User: The target is a metallopeptidase family protein from Opitutaceae, possibly just one domain of it: MTLNDLRKIAAAEISATIAELSPPLRPHAERIPVLCHDHPSPEILGAEFEPDILGLFVGPAHGDSIGDEVGPPTQILLFLSNLWDYAEHDRETFLDEVHITYLHELGHYFGWDEDDLAERDLD
The starting design is an 88-residue minibinder: QLRLGGLSPEQARELLEQFEAAREALESGDPEALRAYYELLRSTGEEYPDLAEPVEIQAAALAQAEDPADVVNHPVDAALREYLREQQ

Here is the predicted structure of the unmutated complex.
Amino acid sequence: MTLNDLRKIAAAEISATIAELSPPLRPHAERIPVLCHDHPSPEILGAEFEPDILGLFVGPAHGDSIGDEVGPPTQILLFLSNLWDYAEHDRETFLDEVHITYLHELGHYFGWDEDDLAERDLD
Amino acid sequence: QLRLGGLSPEQARELLEQFEAAREALESGDPEALRAYYELLRSTGEEYPDLAEPVEIQAAALAQAEDPADVVNHPVDAALREYLREQQ
Repeated sequence: MTLNDLRKIAAAEISATIAELSPPLRPHAERIPVLCHDHPSPEILGAEFEPDILGLFVGPAHGDSIGDEVGPPTQILLFLSNLWDYAEHDRETFLDEVHITYLHELGHYFGWDEDDLAERDLD
Repeated sequence: QLRLGGLSPEQARELLEQFEAAREALESGDPEALRAYYELLRSTGEEYPDLAEPVEIQAAALAQAEDPADVVNHPVDAALREYLREQQ
């Protein structure tokens, strides 16, 4: 599996995941860019995150109002090589983890804490 | 059934094929590919006003990305697929 192969199957999984969302949630998810990188950059990691994170929500959450130039725009990042390694290079497991990780990060946009996410099987 | 800005199912399938080809051209490294993709988005929103909002969202995501090929959600394609599914 090349990085480009992983990007293609992840994109298809994310598209299917968004299409399955309930009508109240789907329009919000459609507006949030999803970017698939191979690994988190040192700038993204800073001192706060481990290099093997699977995804990351950045930017303002739903209902937050901050000046335009304060920080990054709202977006969801998925780290394909980390997801692939976590899935032990199994395609079906990789797609399941893409689905779960995407919804986990989308949950942060809606202000769900880790207990909320665990109750939805998104941890 | 709703018609998406006068769009027929055959036109919707043709648009999906065009968007898929435009993204494939980005991956191949064609230097004109990004300009062609923005032109396809702009013309689609102008010709089919009901697609204008998803076009705007999709174009904004491309403009914000350091590498446009990294963006993997495509609201225009999603709207077209939803329309086609409802036509069955």
Where do they meet?

Model: The binder's loop residues D70 and V72 form backbone hydrogen bonds with C36 and V34 on a target strand, while its third helix lies against the target's R31, P33 and P73. Binder D70 also forms a salt bridge with R7 on a target helix. All structures and binding effects here come from a prediction model, not from laboratory tests.

User: What does I to D at position 57 of the binder do?

Model: It is predicted to impair binding. I57, in the third helix, rests against the target's R31. Aspartate forms a salt bridge there instead, but binder N73 loses its hydrogen bond to the target's V34 backbone. The charge pair apparently does not make up for what is lost.

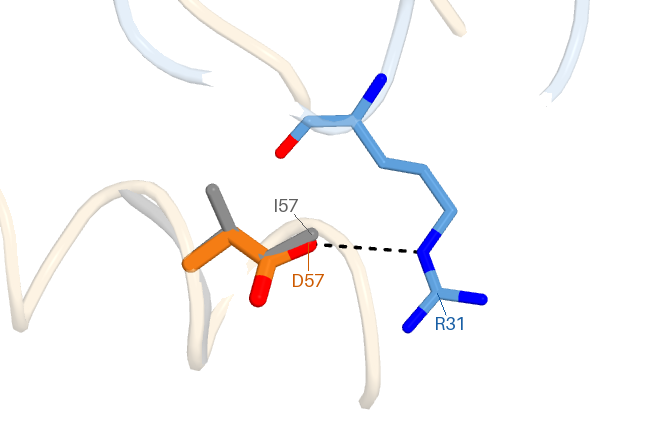
I to D at position 57 beside target R31, with the old side chain gray, the new one orange and the target blue. These views use one predicted model apiece and draw its polar contacts as dashes; some don't hold up in repeat predictions, and the text doesn't count them.

User: And I to R at position 57?

Model: This variant scores above the start and becomes the best design so far. Arginine hydrogen-bonds to the target's R31 backbone and lies against P33 and T74. The binder shifts, and its E53 loses a salt bridge with R31. A long side chain with a hydrogen-donating tip seems to suit this spot.

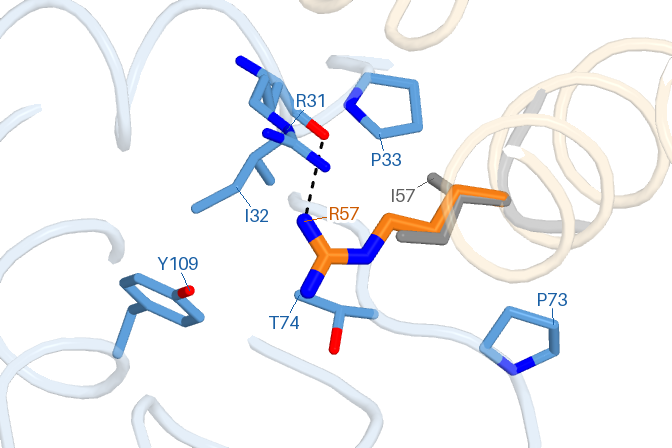
I to R at position 57, with target R31, P33 and T74.

User: What about E to L at position 66 with N to L at position 73?

Model: The pair is expected to make a much weaker binder. Loop position 66 has no lasting target contact either way. L73 meets the target's I18 and V34 and bonds backbone to backbone with V34, but loses asparagine's hydrogen bonds to the A29 and I32 backbone. That loss may matter, though neither mutation is tested alone.

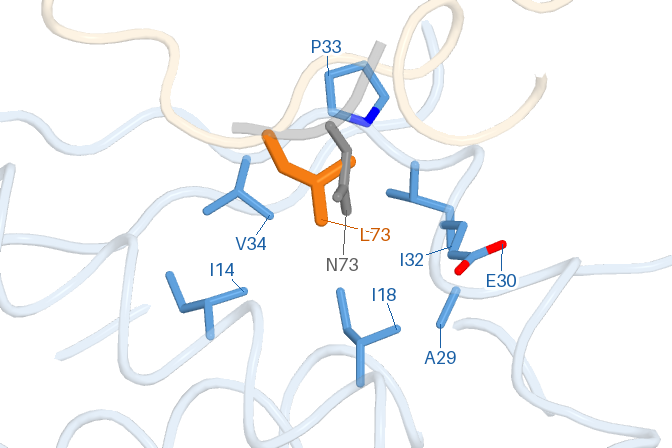
N to L at position 73, with target I18, A29, I32 and V34.

User: E to P at position 53?

Model: It scores below the best design so far. Neither residue keeps a contact with the target, so the interface offers no explanation. Proline lacks a backbone NH and may disturb the third helix.

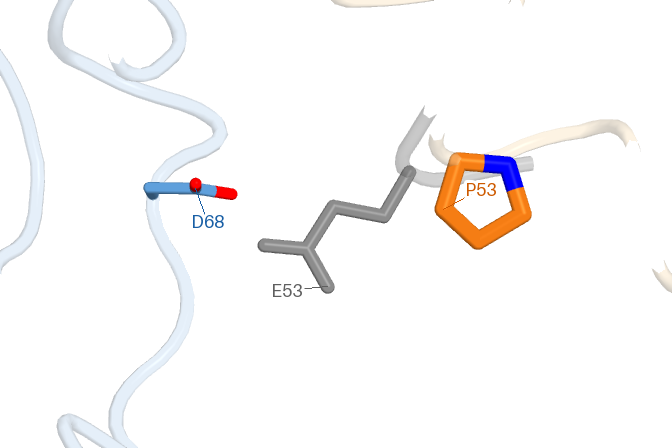
E to P at position 53, with target D68.

User: How about A to Y at position 79 plus E to I at position 82?

Model: Together they are predicted to impair binding greatly. Both sit in the fourth helix. Y79 presses on the target's R31, which alanine only grazes, and I82 adds R31 to its predecessor's contact with P27. Meanwhile, binder R57 leaves the target's T74. Crowding around R31 may be responsible, but the mutations cannot be separated.

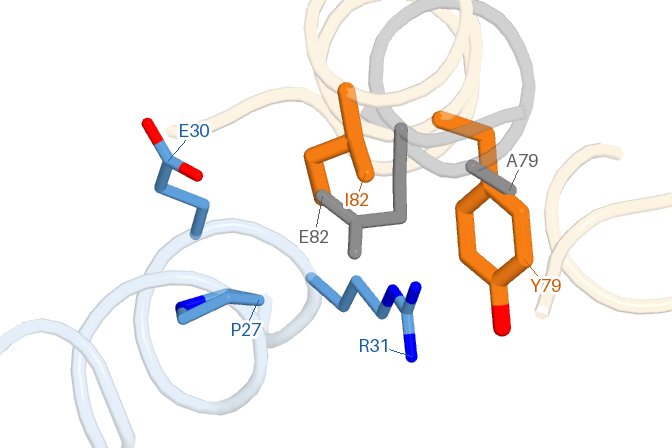
A to Y at position 79 and E to I at position 82, with target P27, E30 and R31.

User: What happens with R to A at position 57?

Model: A much weaker binder is expected. Alanine only brushes the target's P33, giving up the hydrogen bond to the R31 backbone and the contact with T74. A methyl group seems too short to bridge the gap.

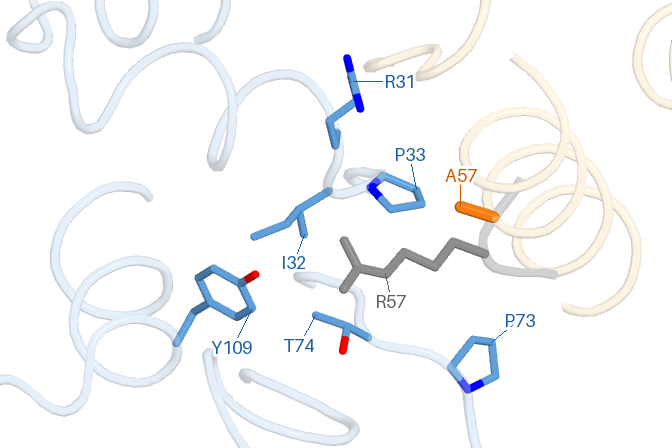
R to A at position 57, with target R31, P33 and T74.

User: R to V at position 57, with Q to L at position 64?

Model: This scores far below the best design so far. The model cannot place the binder reliably, so the new contacts are unknown. Valine cannot make arginine's side-chain hydrogen bond, but the change to Q64, which skims the target's L35, H37 and Q75, may also contribute.

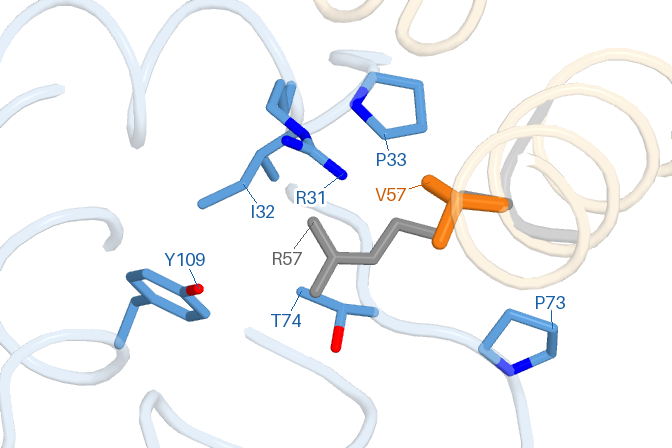
R to V at position 57, laid onto the earlier pose, with target R31, P33 and T74.

User: And R to N at position 57?

Model: It is predicted to impair binding severely. Asparagine can donate hydrogen bonds, yet it only grazes the target's R31, P33 and P73. Polarity without arginine's reach appears insufficient.

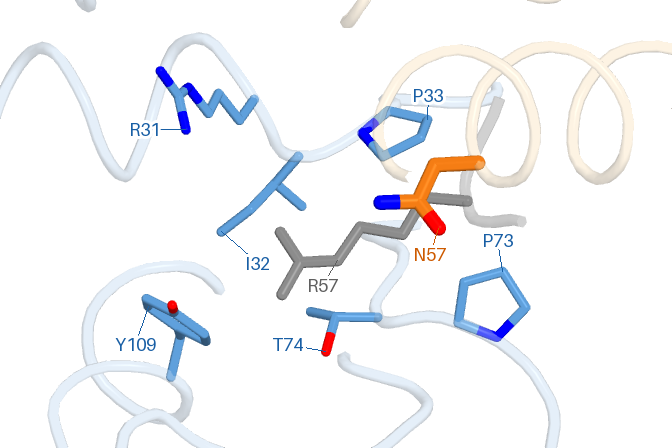
R to N at position 57, with target R31, P33 and P73.

User: What does V to K at position 72 do?

Model: The variant is expected to be a far weaker binder. V72, in the loop, nestles against the target's A11, I14 and V34. With lysine, no dependable binding arrangement emerges, plausibly because this nonpolar patch cannot accommodate a charge.

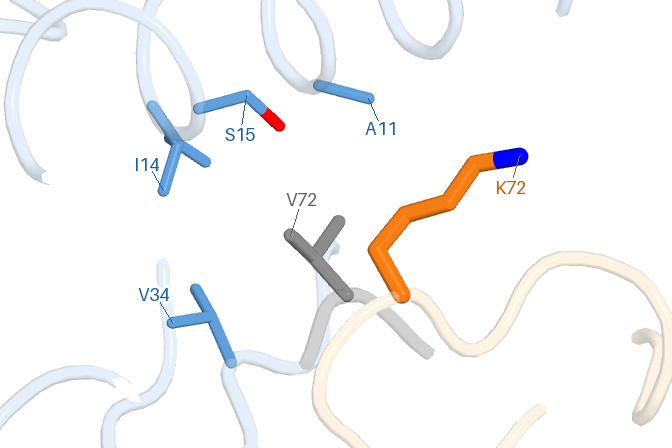
V to K at position 72, laid onto the earlier pose, with target A11, I14 and V34.

User: N to H at position 73?

Model: This is predicted to improve binding, and it joins R57 in the best design so far. Asparagine hydrogen-bonds to the target's A29 and I32 backbone. Histidine bonds to the E30 backbone instead, lies against I18, E30 and V34, and pairs its own backbone with V34. Its ring probably helps by offering both a packing surface and a polar nitrogen.

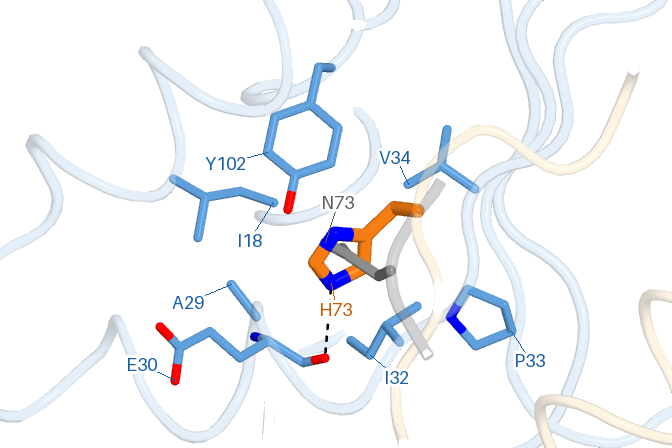
N to H at position 73, with target I18, A29, E30, I32 and V34.

User: What about E to R at position 56?

Model: It scores about level with the best design so far and is not kept. In the third helix, E56 has no stable target contact, and arginine merely brushes the target's P73. Charge seems to matter little this far toward the edge.

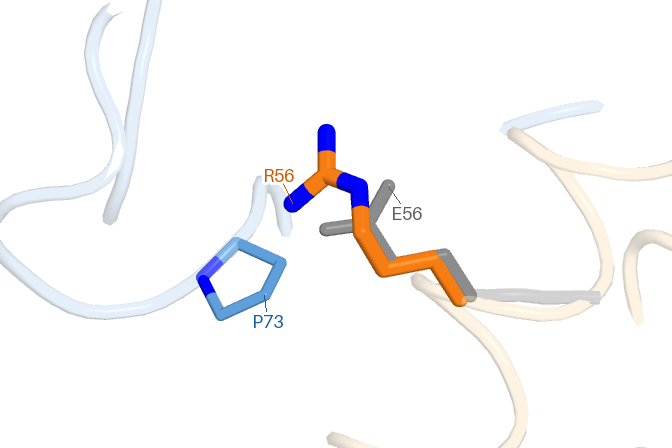
E to R at position 56, with target P73.

User: A to E at position 69?

Model: Predicted binding is essentially unchanged, so alanine stays. This loop residue already touches the target's R7 and hydrogen-bonds to it through its backbone. Glutamate keeps both and adds a salt bridge, perhaps a redundant one, since other binder acids lie near R7.

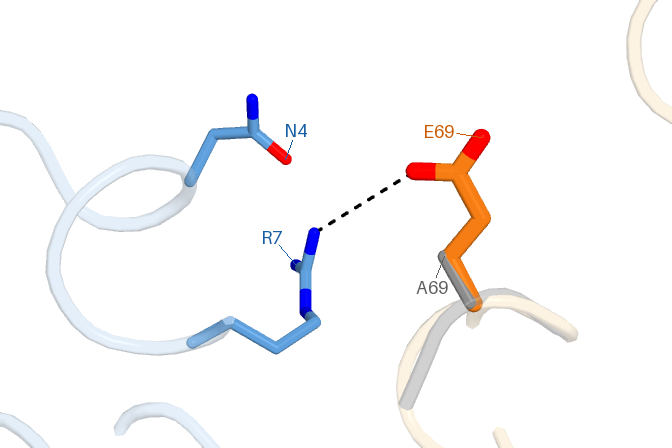
A to E at position 69, with target N4 and R7.

User: And A to E at position 78?

Model: That variant is expected to be a weaker binder. A78, in the fourth helix, sits against the target's E30. Glutamate keeps the contact but brings two negative charges together, and repulsion is the likely cost.

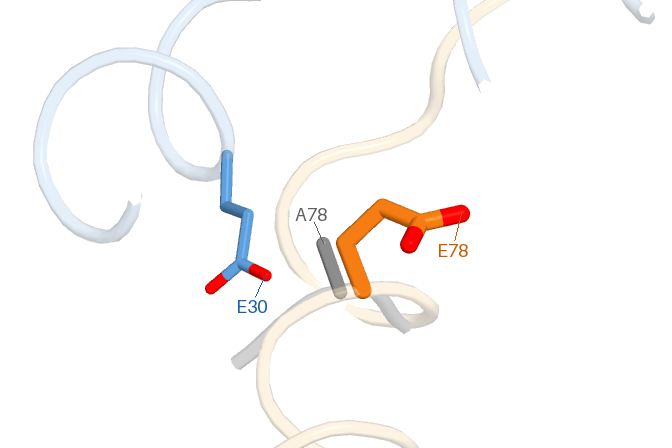
A to E at position 78, with target E30.

User: How does R to K at position 57 fare with H to N at position 73?

Model: The combination scores far below the best design so far. Lysine keeps the charge but only skims the target's R31, P33 and P73, without the hydrogen bond. N73 bonds to the target's A29, E30 and I32 backbone but loses I18 and V34. Asparagine already scores below histidine here, so lysine's share is uncertain.

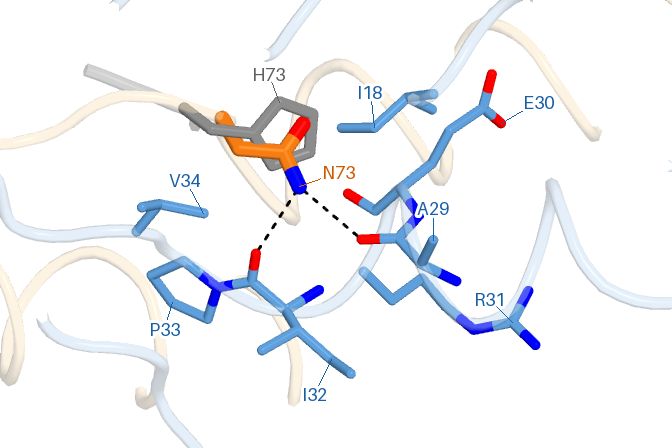
H to N at position 73, with target I18, A29, E30, I32 and V34.

User: E to R at position 56 together with V to I at position 72?

Model: This is expected to be a stronger binder, and both mutations pass into the best design so far. R56 makes no lasting target contact. I72 keeps valine's contacts with the target's R7, A11, V34 and C36 and also reaches A10. Since R56 alone makes little difference, the gain probably comes from isoleucine filling the patch more fully.

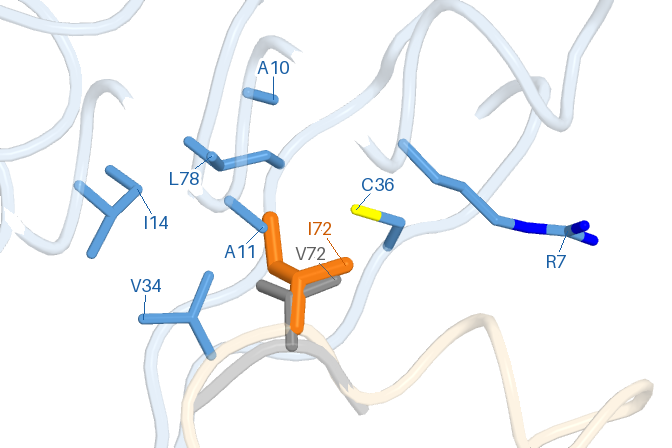
V to I at position 72, with target R7, A10, A11, V34 and C36.

User: What about I to V at position 72 with H to Y at position 73?

Model: They are predicted to impair binding sharply. V72 loses the target's R7 and A10. Y73 still meets I18, E30 and V34, but loses I14 and the hydrogen bond to the E30 backbone. Both changes may contribute, and a larger ring evidently does not rescue the return to valine.

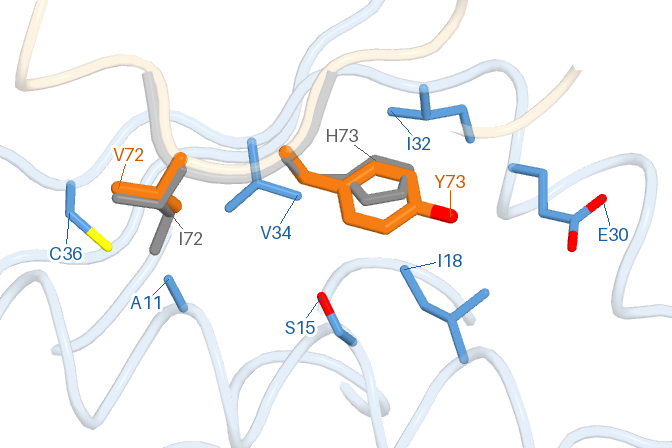
I to V at position 72 and H to Y at position 73, with target A11, I18, E30 and V34.

User: D to E at position 67?

Model: No real change in binding is predicted, and aspartate stays. Either acid forms a salt bridge from the loop to the target's R7, whose flexible side chain can presumably adjust.

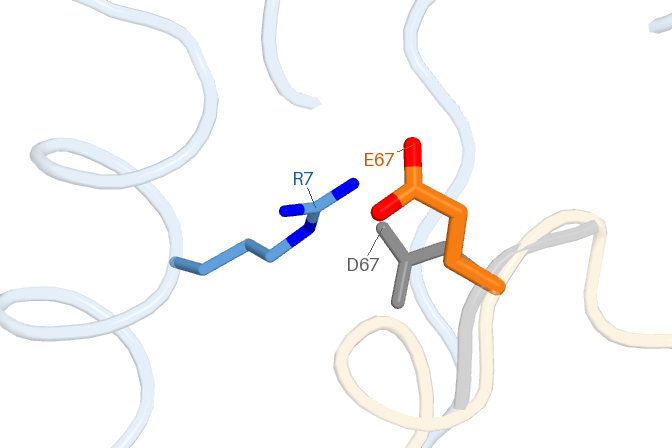
D to E at position 67, with target R7.

User: And D to Q at position 67?

Model: It scores about the same as the best design so far and is not adopted. Glutamine loses the salt bridge and hardly reaches the target's R7. That bridge looks dispensable, perhaps because binder D70 also pairs with R7.

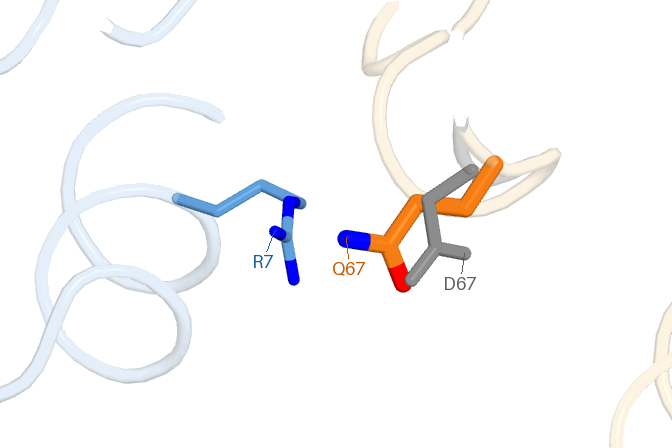
D to Q at position 67, with target R7.

User: What does A to Q at position 60 do?

Model: A weaker binder is expected. Both residues lie against the target's P73 from the third helix, but with glutamine, binder I72 trades the target's A10 for I14, and binder P75 leaves I32. The larger side chain may nudge the binder out of its fit.

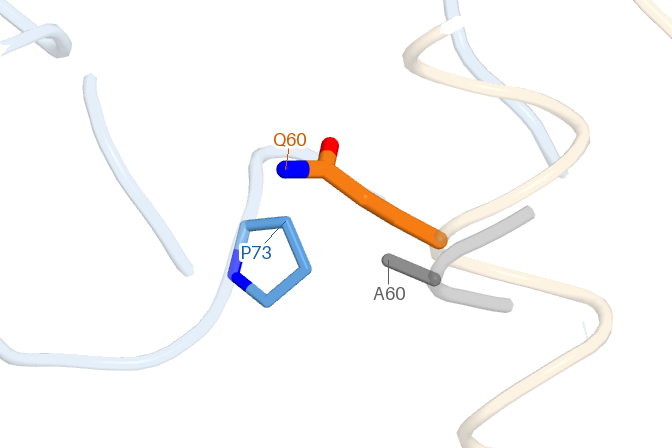
A to Q at position 60, with target P73.

User: Which design is best overall?

Model: The one carrying R56, R57, I72 and H73. It scores far above the start, with a confidently predicted interface.
Its sequence is: QLRLGGLSPEQARELLEQFEAAREALESGDPEALRAYYELLRSTGEEYPDLAEPVRRQAAALAQAEDPADVIHHPVDAALREYLREQQ

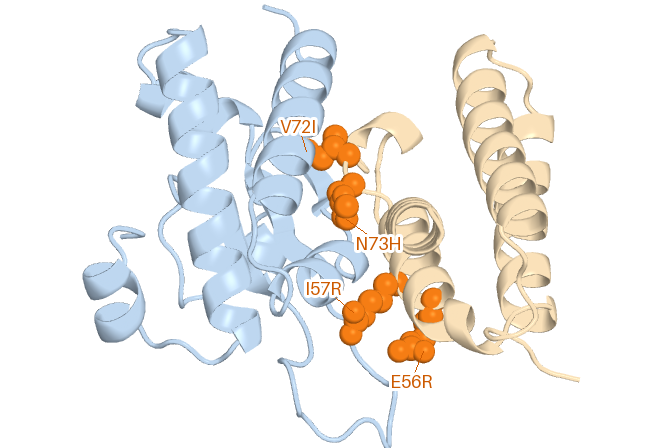
The final complex, with the target pale blue, the binder pale orange and the side chains that differ from the start as orange spheres.

User: What does this target want from a binder?

Model: The predictions favor a loop whose positions 70, 72 and 73 pair their backbone with the target's V34 and C36. Position 72 suits a branched nonpolar side chain, with isoleucine the best tried, against the target's A10, A11 and V34. Position 73 favors histidine, which combines packing on I18 and V34 with a hydrogen bond to the E30 backbone. At 57, arginine is preferred, reaching the target's R31 backbone while lying across P33 and T74.

Alanine is favored over the larger residues tried at 60 and 78, whereas the charge changes at 56, 67 and 69 matter little. The predictions argue against short side chains at 57, lysine at 72, proline at 53, an acid at 78 facing the target's E30 and, less certainly, added bulk around its R31.